The target was a putative pre-16S rRNA nuclease from the Parcubacteria group.

Target sequence: MKILGVDYGTKRIGLAITDADATMAFPHSVIKNDNKILENFSKVISDNDVKAIIIGESKNYKMEDNLIMEDIINLKKVLEKEFDLEVDLHPEVLTSAQAEFIQGKNDMIDASAASIILQSYLDSNKRDSNKKV

Starting minibinder sequence: SEEERLRRGLEEFRLELSYNAFHGEPVDAEIGGRRVYASPDSLEFDASEFPPEVVEEIRRMYEAYREYVRSR

All structures, and the effects of every sequence change, were inferred from computational predictions rather than measured.

## Mutant 1: positions 14 and 64

The edits p.Arg14Tyr and p.Ala64Tyr led to a large loss of predicted affinity. In the starting binder, Arg14 on helix 1 lay against target Met24 and Gln119 and formed a salt bridge with Asp123. Ala64 on helix 2 nestled among target Asp19, Thr23, Met24 and Phe26. The mutant could not be placed reliably, perhaps because one tyrosine removed a charge pair while the other crowded a tight space.

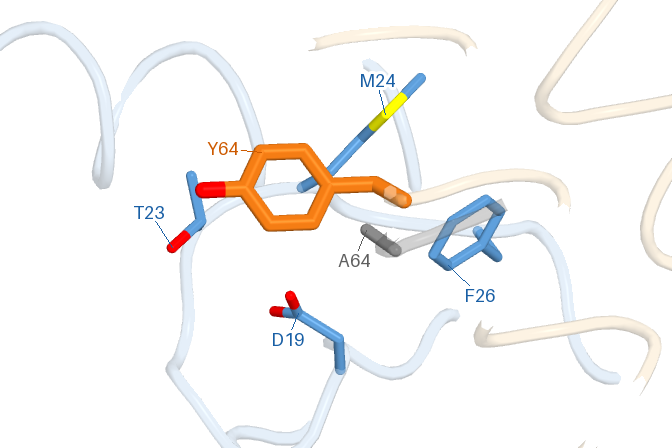
The edit p.Ala64Tyr near target Asp19, Thr23, Met24 and Phe26, with the old side chain gray, the new one orange and target residues blue. In every panel, a dashed line is a polar contact in that particular model; the text follows the consensus of the predictions, so the two can differ.

## Mutant 2: positions 22 and 62

By the model's reckoning, the mutant with p.Phe22Tyr and p.Tyr62Trp bound about as well as the current lead, still the starting design. Either ring at binder position 22 rested on target Met108, so the added hydroxyl seemed tolerated. Neither residue at 62 made lasting contact with the target. The edits were not kept.

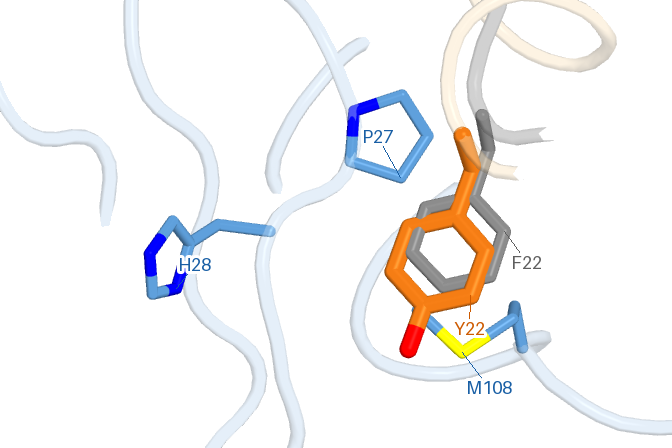
The edit p.Phe22Tyr with target Pro27, His28 and Met108.

## Mutant 3: positions 11, 14 and 19

According to the structural model, p.Glu11Gly, p.Arg14Ala and p.Tyr19Lys together decreased binding. Glycine gave up a hydrogen bond to target Gln98, and alanine lost the salt bridge, merely grazing target Met24. Binder Tyr19 had covered target Phe101, Lys105 and Met108 and hydrogen-bonded to Asp107, whereas lysine retained only Phe101. Any of these losses along helix 1 could have contributed.

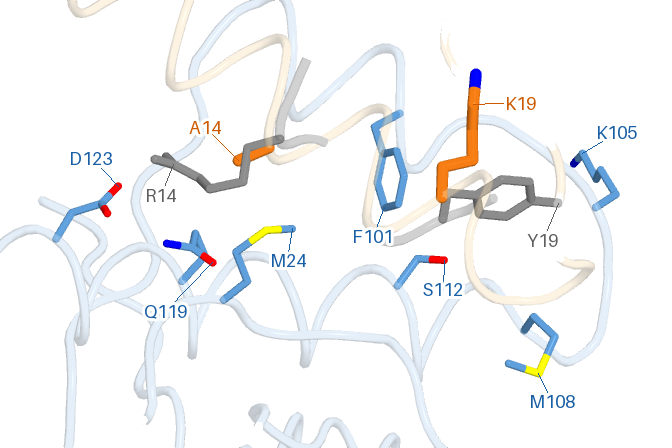
The edits p.Tyr19Lys and p.Arg14Ala with target Met24, Phe101, Lys105, Met108 and Asp123.

## Mutant 4: positions 14, 57 and 68

Introduced into the current lead, p.Arg14Thr, p.Glu57Ile and p.Tyr68Asn produced a loss in predicted binding. Threonine still met target Met24 and Gln119 but had no charge to offer Asp123. Asn68 stayed against target Phe26 without the tyrosine's hydrogen bond to the Pro27 backbone, and binder Ser18 lost its bond to the target Ala25 backbone. Position 57 remained out of contact. Some new packing nearby apparently could not replace these polar links.

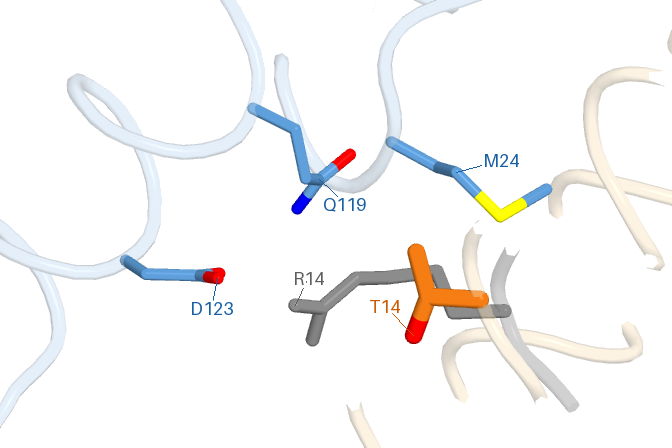
The edit p.Arg14Thr with target Met24, Gln119 and Asp123.

## Mutant 5: positions 12 and 17

When p.Glu12Arg and p.Leu17Ala were introduced, the computed verdict for binding was improvement. Binder Glu12 had no steady partner, but arginine lay against target Phe101, and its long chain and flat cationic tip generally suit an aromatic face. Position 17 only brushed target Met24 and Phe26, before and after. The new contact offered a plausible explanation, though neither edit was tested alone. This mutant became the current lead.

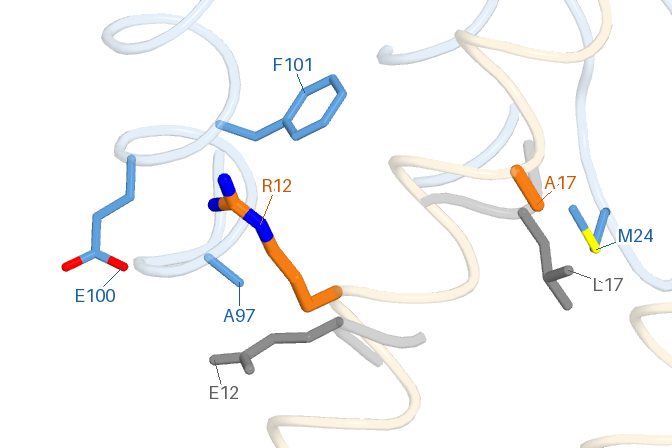
The edits p.Leu17Ala and p.Glu12Arg with target Met24, Glu100 and Phe101.

## Mutant 6: positions 65 and 68

The pair p.Tyr65Trp and p.Tyr68Val brought a drop in predicted affinity. Tryptophan made fuller contact with target Phe26 than Tyr65 had. Valine also touched Phe26, but lacked the reach of Tyr68 to target Ile17 and its hydrogen bond to the Pro27 backbone. The extra aromatic surface on helix 2 seemingly did not compensate, and the edits were dropped.

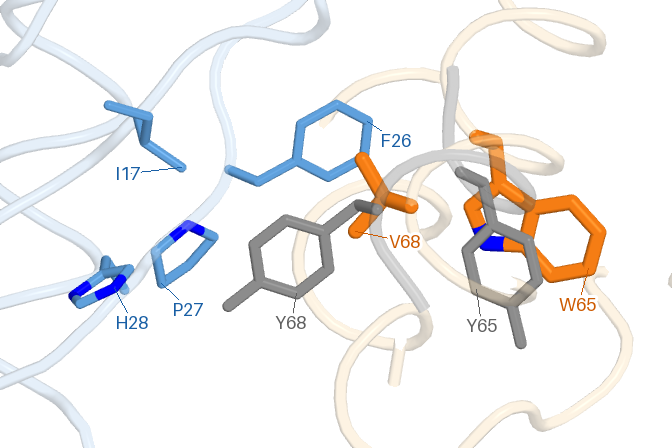
The edits p.Tyr68Val and p.Tyr65Trp with target Ile17, Phe26 and Pro27.

## Mutant 7: positions 17, 19 and 21

As the model saw it, p.Ala17Asp, p.Tyr19Arg and p.Ala21Phe made a much weaker binder than the current lead. No dependable complex emerged, so only the old contacts offered clues. Aspartate may have put a charge beside nonpolar target Met24 and Phe26, and arginine may have been repelled by target Lys105. Phenylalanine may have overfilled the space where binder Ala21 met target Phe26.

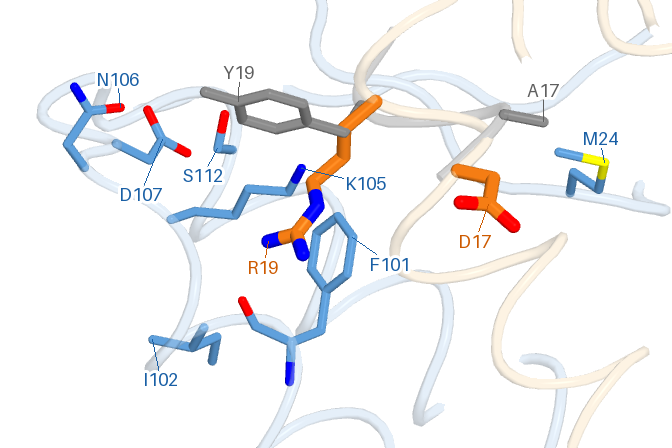
The edits p.Tyr19Arg and p.Ala17Asp, laid onto the earlier design's pose, with target Met24, Phe101 and Lys105.

## Mutant 8: positions 18 and 22

In the structural model, p.Ser18Met with p.Phe22Tyr sharply decreased binding. Methionine exchanged the serine's hydrogen bond to the target Ala25 backbone for packing against Ala25 and Ser115. The ring at binder position 22 shifted from target Pro27 to Met108, which binder Tyr19 now also touched. The lost bond may have mattered in this setting, but the contacts did not account for so large a decline.

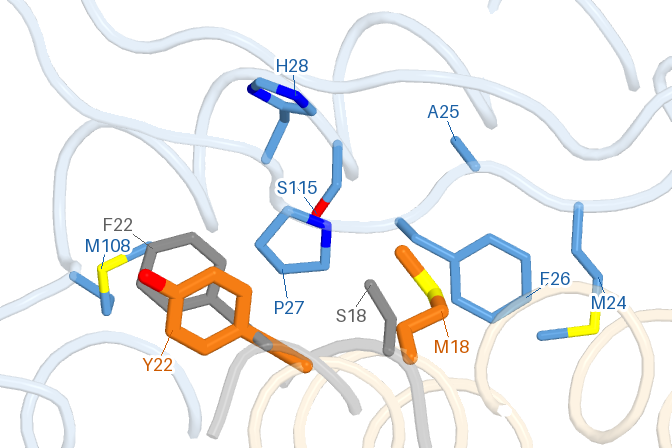
The edits p.Ser18Met and p.Phe22Tyr with target Ala25, Pro27, Met108 and Ser115.

## Mutant 9: positions 18 and 68

Placed in the current lead, p.Ser18Met and p.Tyr68His caused a loss in modelled binding. Met18 again lay against target Ala25 and Ser115 in place of the hydrogen bond. Histidine kept target Phe26 but lost Ile17 and the bond to the Pro27 backbone. Binder Glu67 also came close to target Asp21, a potentially repulsive pairing. The share of each edit could not be separated.

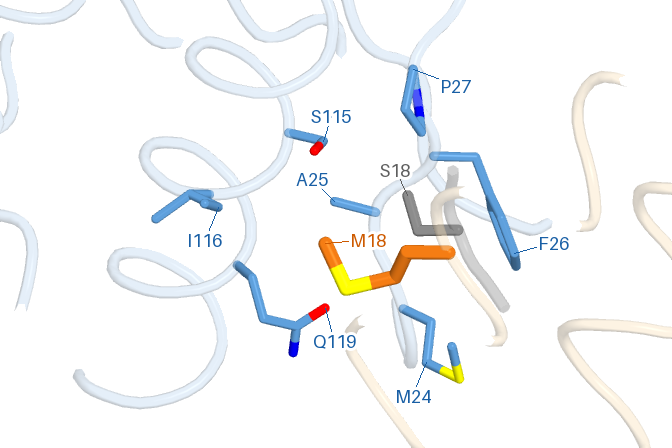
The edit p.Ser18Met with target Ala25, Ser115 and Gln119.

## Mutant 10: positions 15 and 60

With p.Leu15Gln and p.Arg60Tyr, the predicted verdict for binding was impairment. Binder Leu15 had sat against target Gln98, Phe101 and Ile116, while glutamine only skimmed the first two. A polar amide was probably a poor match for this largely hydrophobic patch. On helix 2, tyrosine also loosened the contact that Arg60 had made with target Thr23.

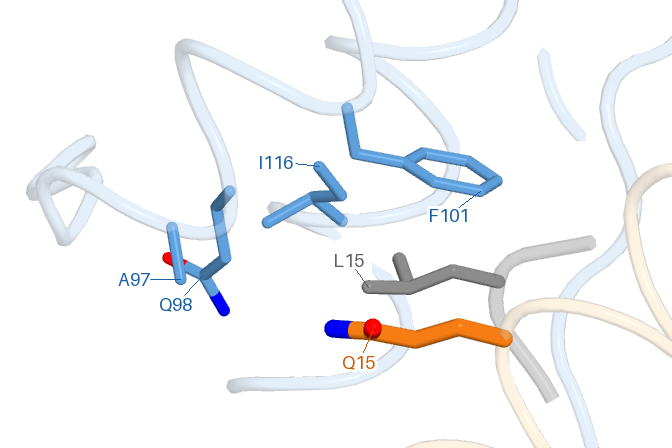
The edit p.Leu15Gln with target Gln98, Phe101 and Ile116.

## Mutant 11: positions 15 and 61

The edits p.Leu15Val and p.Met61Ala resulted in a steep fall in predicted affinity. Valine retained target Gln98 and Phe101 but fell short of Ile116, and alanine left little of the methionine's contact with target Met24. Binder Arg14, though unedited, lost target Gln119 and its salt bridge to Asp123. Shortening two hydrophobic side chains thus appeared to unsettle their neighbours too.

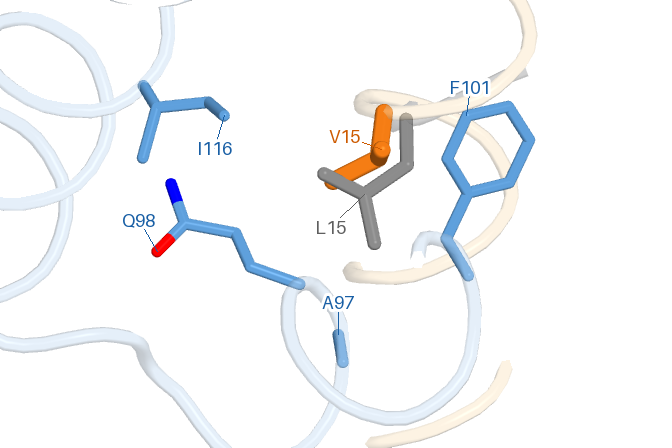
The edit p.Leu15Val with target Gln98, Phe101 and Ile116.

## Mutant 12: positions 19 and 64

By the model's estimate, the mutant carrying p.Tyr19Trp and p.Ala64Gly was a far weaker binder than the current lead. Tryptophan added target Pro27 and Met108 to the tyrosine's contacts with Phe101 and Lys105, and binder Glu57 gained a salt bridge to target Lys126. Glycine, however, lost target Thr23 and Met24 and scarcely reached Asp19 and Phe26. Removing a well-fitted methyl group may have been costly, especially as glycine also tends to destabilize helices.

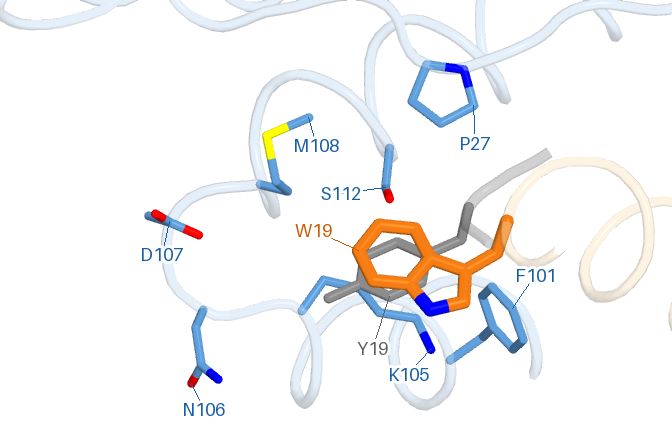
The edit p.Tyr19Trp with target Pro27, Phe101, Lys105 and Met108.

## Mutant 13: positions 12 and 18

According to the prediction, p.Arg12Trp and p.Ser18Asn greatly decreased binding. They replaced the arginine on target Phe101 and the serine bonded to the target Ala25 backbone. Asparagine can also donate hydrogen bonds, but its geometry may not have suited this site. With no trustworthy binding position for the mutant, the cause remained uncertain.

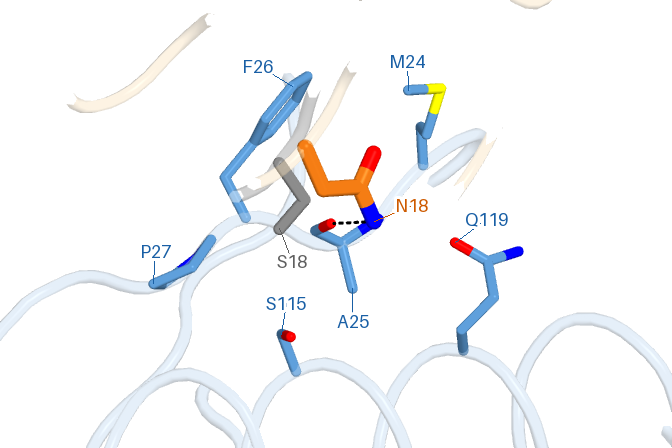
The edit p.Ser18Asn with target Ala25, Ser115 and Gln119.

## Mutant 14: positions 16, 18 and 22

Added to the current lead, p.Glu16Arg, p.Ser18Ala and p.Phe22Lys produced a loss in expected binding. Arg16 touched target Phe101 less than glutamate had, Ala18 traded the backbone hydrogen bond for contact with target Phe26, and Lys22 lay on target Met108 instead of Pro27. Binder Arg12 gained a salt bridge to target Glu100, but helix 2 lost its bonds to the target backbone at Ala20 and Pro27, suggesting a wider disturbance.

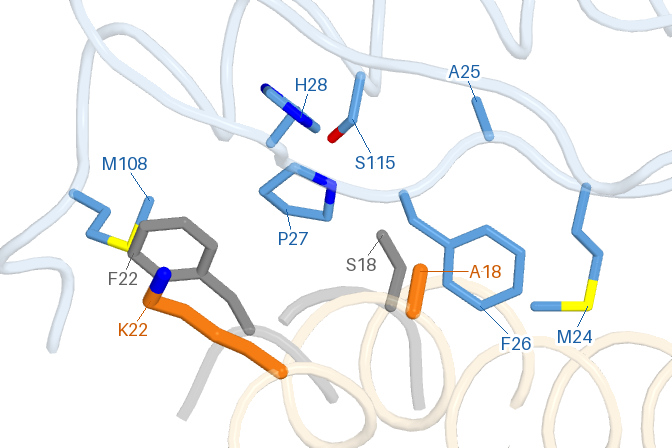
The edits p.Ser18Ala and p.Phe22Lys with target Ala25, Phe26, Pro27 and Met108.

## Mutant 15: positions 18 and 60

Once p.Ser18Trp and p.Arg60Gln were introduced, the model's verdict for binding was severe impairment. The complex was too uncertain to yield new contacts. A rigid indole was probably hard to accommodate where serine had approached the target Ala25 backbone, although replacing binder Arg60 beside target Thr23 could also have played a part.

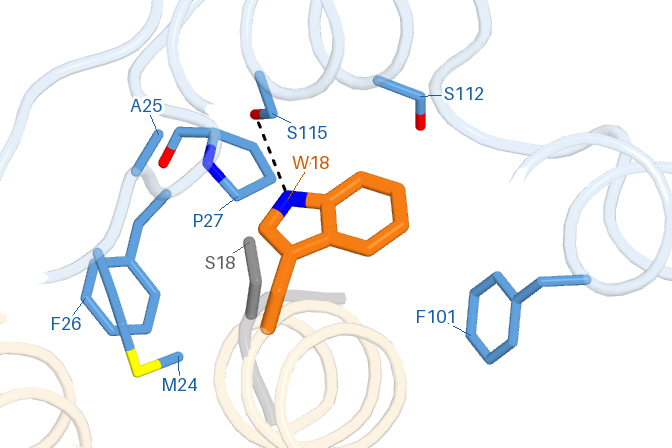
The edit p.Ser18Trp with target Ala25, Phe26, Pro27 and Ser115.

## Mutant 16: positions 17, 19 and 68

The combination of p.Ala17Leu, p.Tyr19Met and p.Tyr68His gave a gain in predicted affinity. Methionine kept target Phe101 and Lys105 and added Pro27 and Ser112, while binder Ser18 gained a hydrogen bond to target Ser115. The restored Leu17 only grazed target Met24 and Phe26, and His68 kept Phe26 while giving up Ile17 and the Pro27 bond. A flexible, nonpolar chain at 19 may have seated helix 1 better, though its effect was not isolated. This mutant became the current lead.

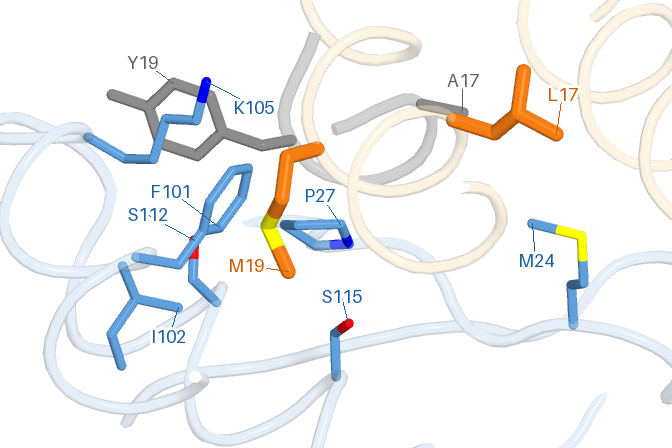
The edits p.Tyr19Met and p.Ala17Leu with target Met24, Pro27, Phe101, Lys105 and Ser112.

## Mutant 17: positions 18 and 22

By the model's reckoning, p.Ser18Met and p.Phe22Tyr made a stronger binder than the current lead. Met18 surrendered hydrogen bonds to target Ala25 and Ser115 but packed against both, and now against Gln119 too. Tyr22 stayed on target Met108, while binder Met19 lost target Pro27. The same pair had fared far worse in mutant 8, when the binder held Ala17, Tyr19 and Tyr68. Its value therefore depended on the background, possibly because a slimmer neighbour at 19 let Met18 settle. Both edits were kept.

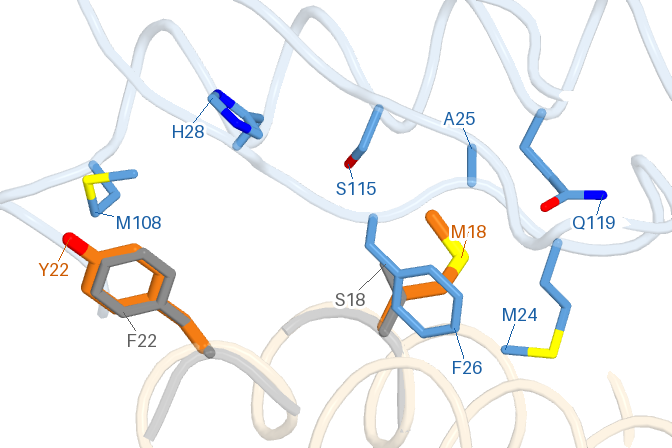
The edits p.Ser18Met and p.Phe22Tyr with target Ala25, Met108, Ser115 and Gln119.

## What the predictions favored

Mutant 17 was the best design overall, with a confidently modelled interface and far better predicted binding than the start. It carried p.Glu12Arg, p.Ser18Met, p.Tyr19Met, p.Phe22Tyr and p.Tyr68His.

Final sequence: SEEERLRRGLERFRLELMMNAYHGEPVDAEIGGRRVYASPDSLEFDASEFPPEVVEEIRRMYEAYREHVRSR

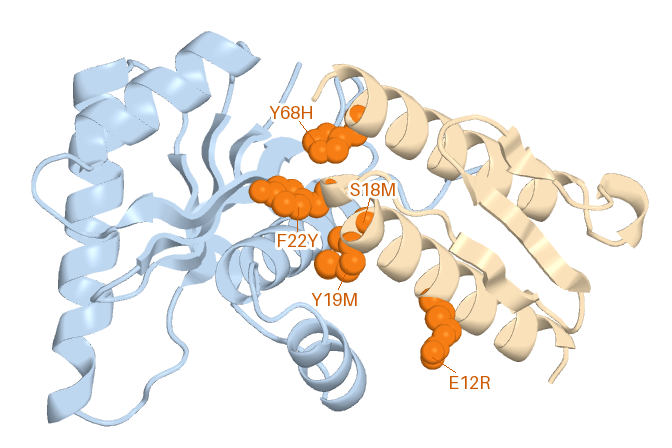
The whole final complex, with the target pale blue, the binder pale orange and side chains that differ from the start as orange spheres.

Since edits always came in groups, preferences at single positions remained inferences. On binder helix 1, the predictions favored Arg14 paired with target Asp123, leucine at 15 spanning target Phe101 and Ile116, and flexible methionines at 18 and 19. In the final complex, Met18 met target Ala25, Ser115 and Gln119, and Met19 met Phe101, Ser112 and Ile116. Small Ala21 rested on target Phe26 and aromatic Tyr22 on Met108, while binder Glu16 touched target Phe101 and Asn20 hydrogen-bonded to Lys105. Arg12 arrived with a predicted gain but made no steady contact in the end.

On helix 2, the predictions favored a long hydrophobic residue at 61 on target Met24, alanine at 64 among target Asp19, Met24 and Phe26, and a ring at 68 against Phe26. They disfavored mutants that removed the charge at 14, shortened 15 or 61, made 15 polar, or placed a positive charge at 19. The same held for bulky rings at 18, 21 or 64, glycine at 64, and methionine at 18 while position 19 remained tyrosine.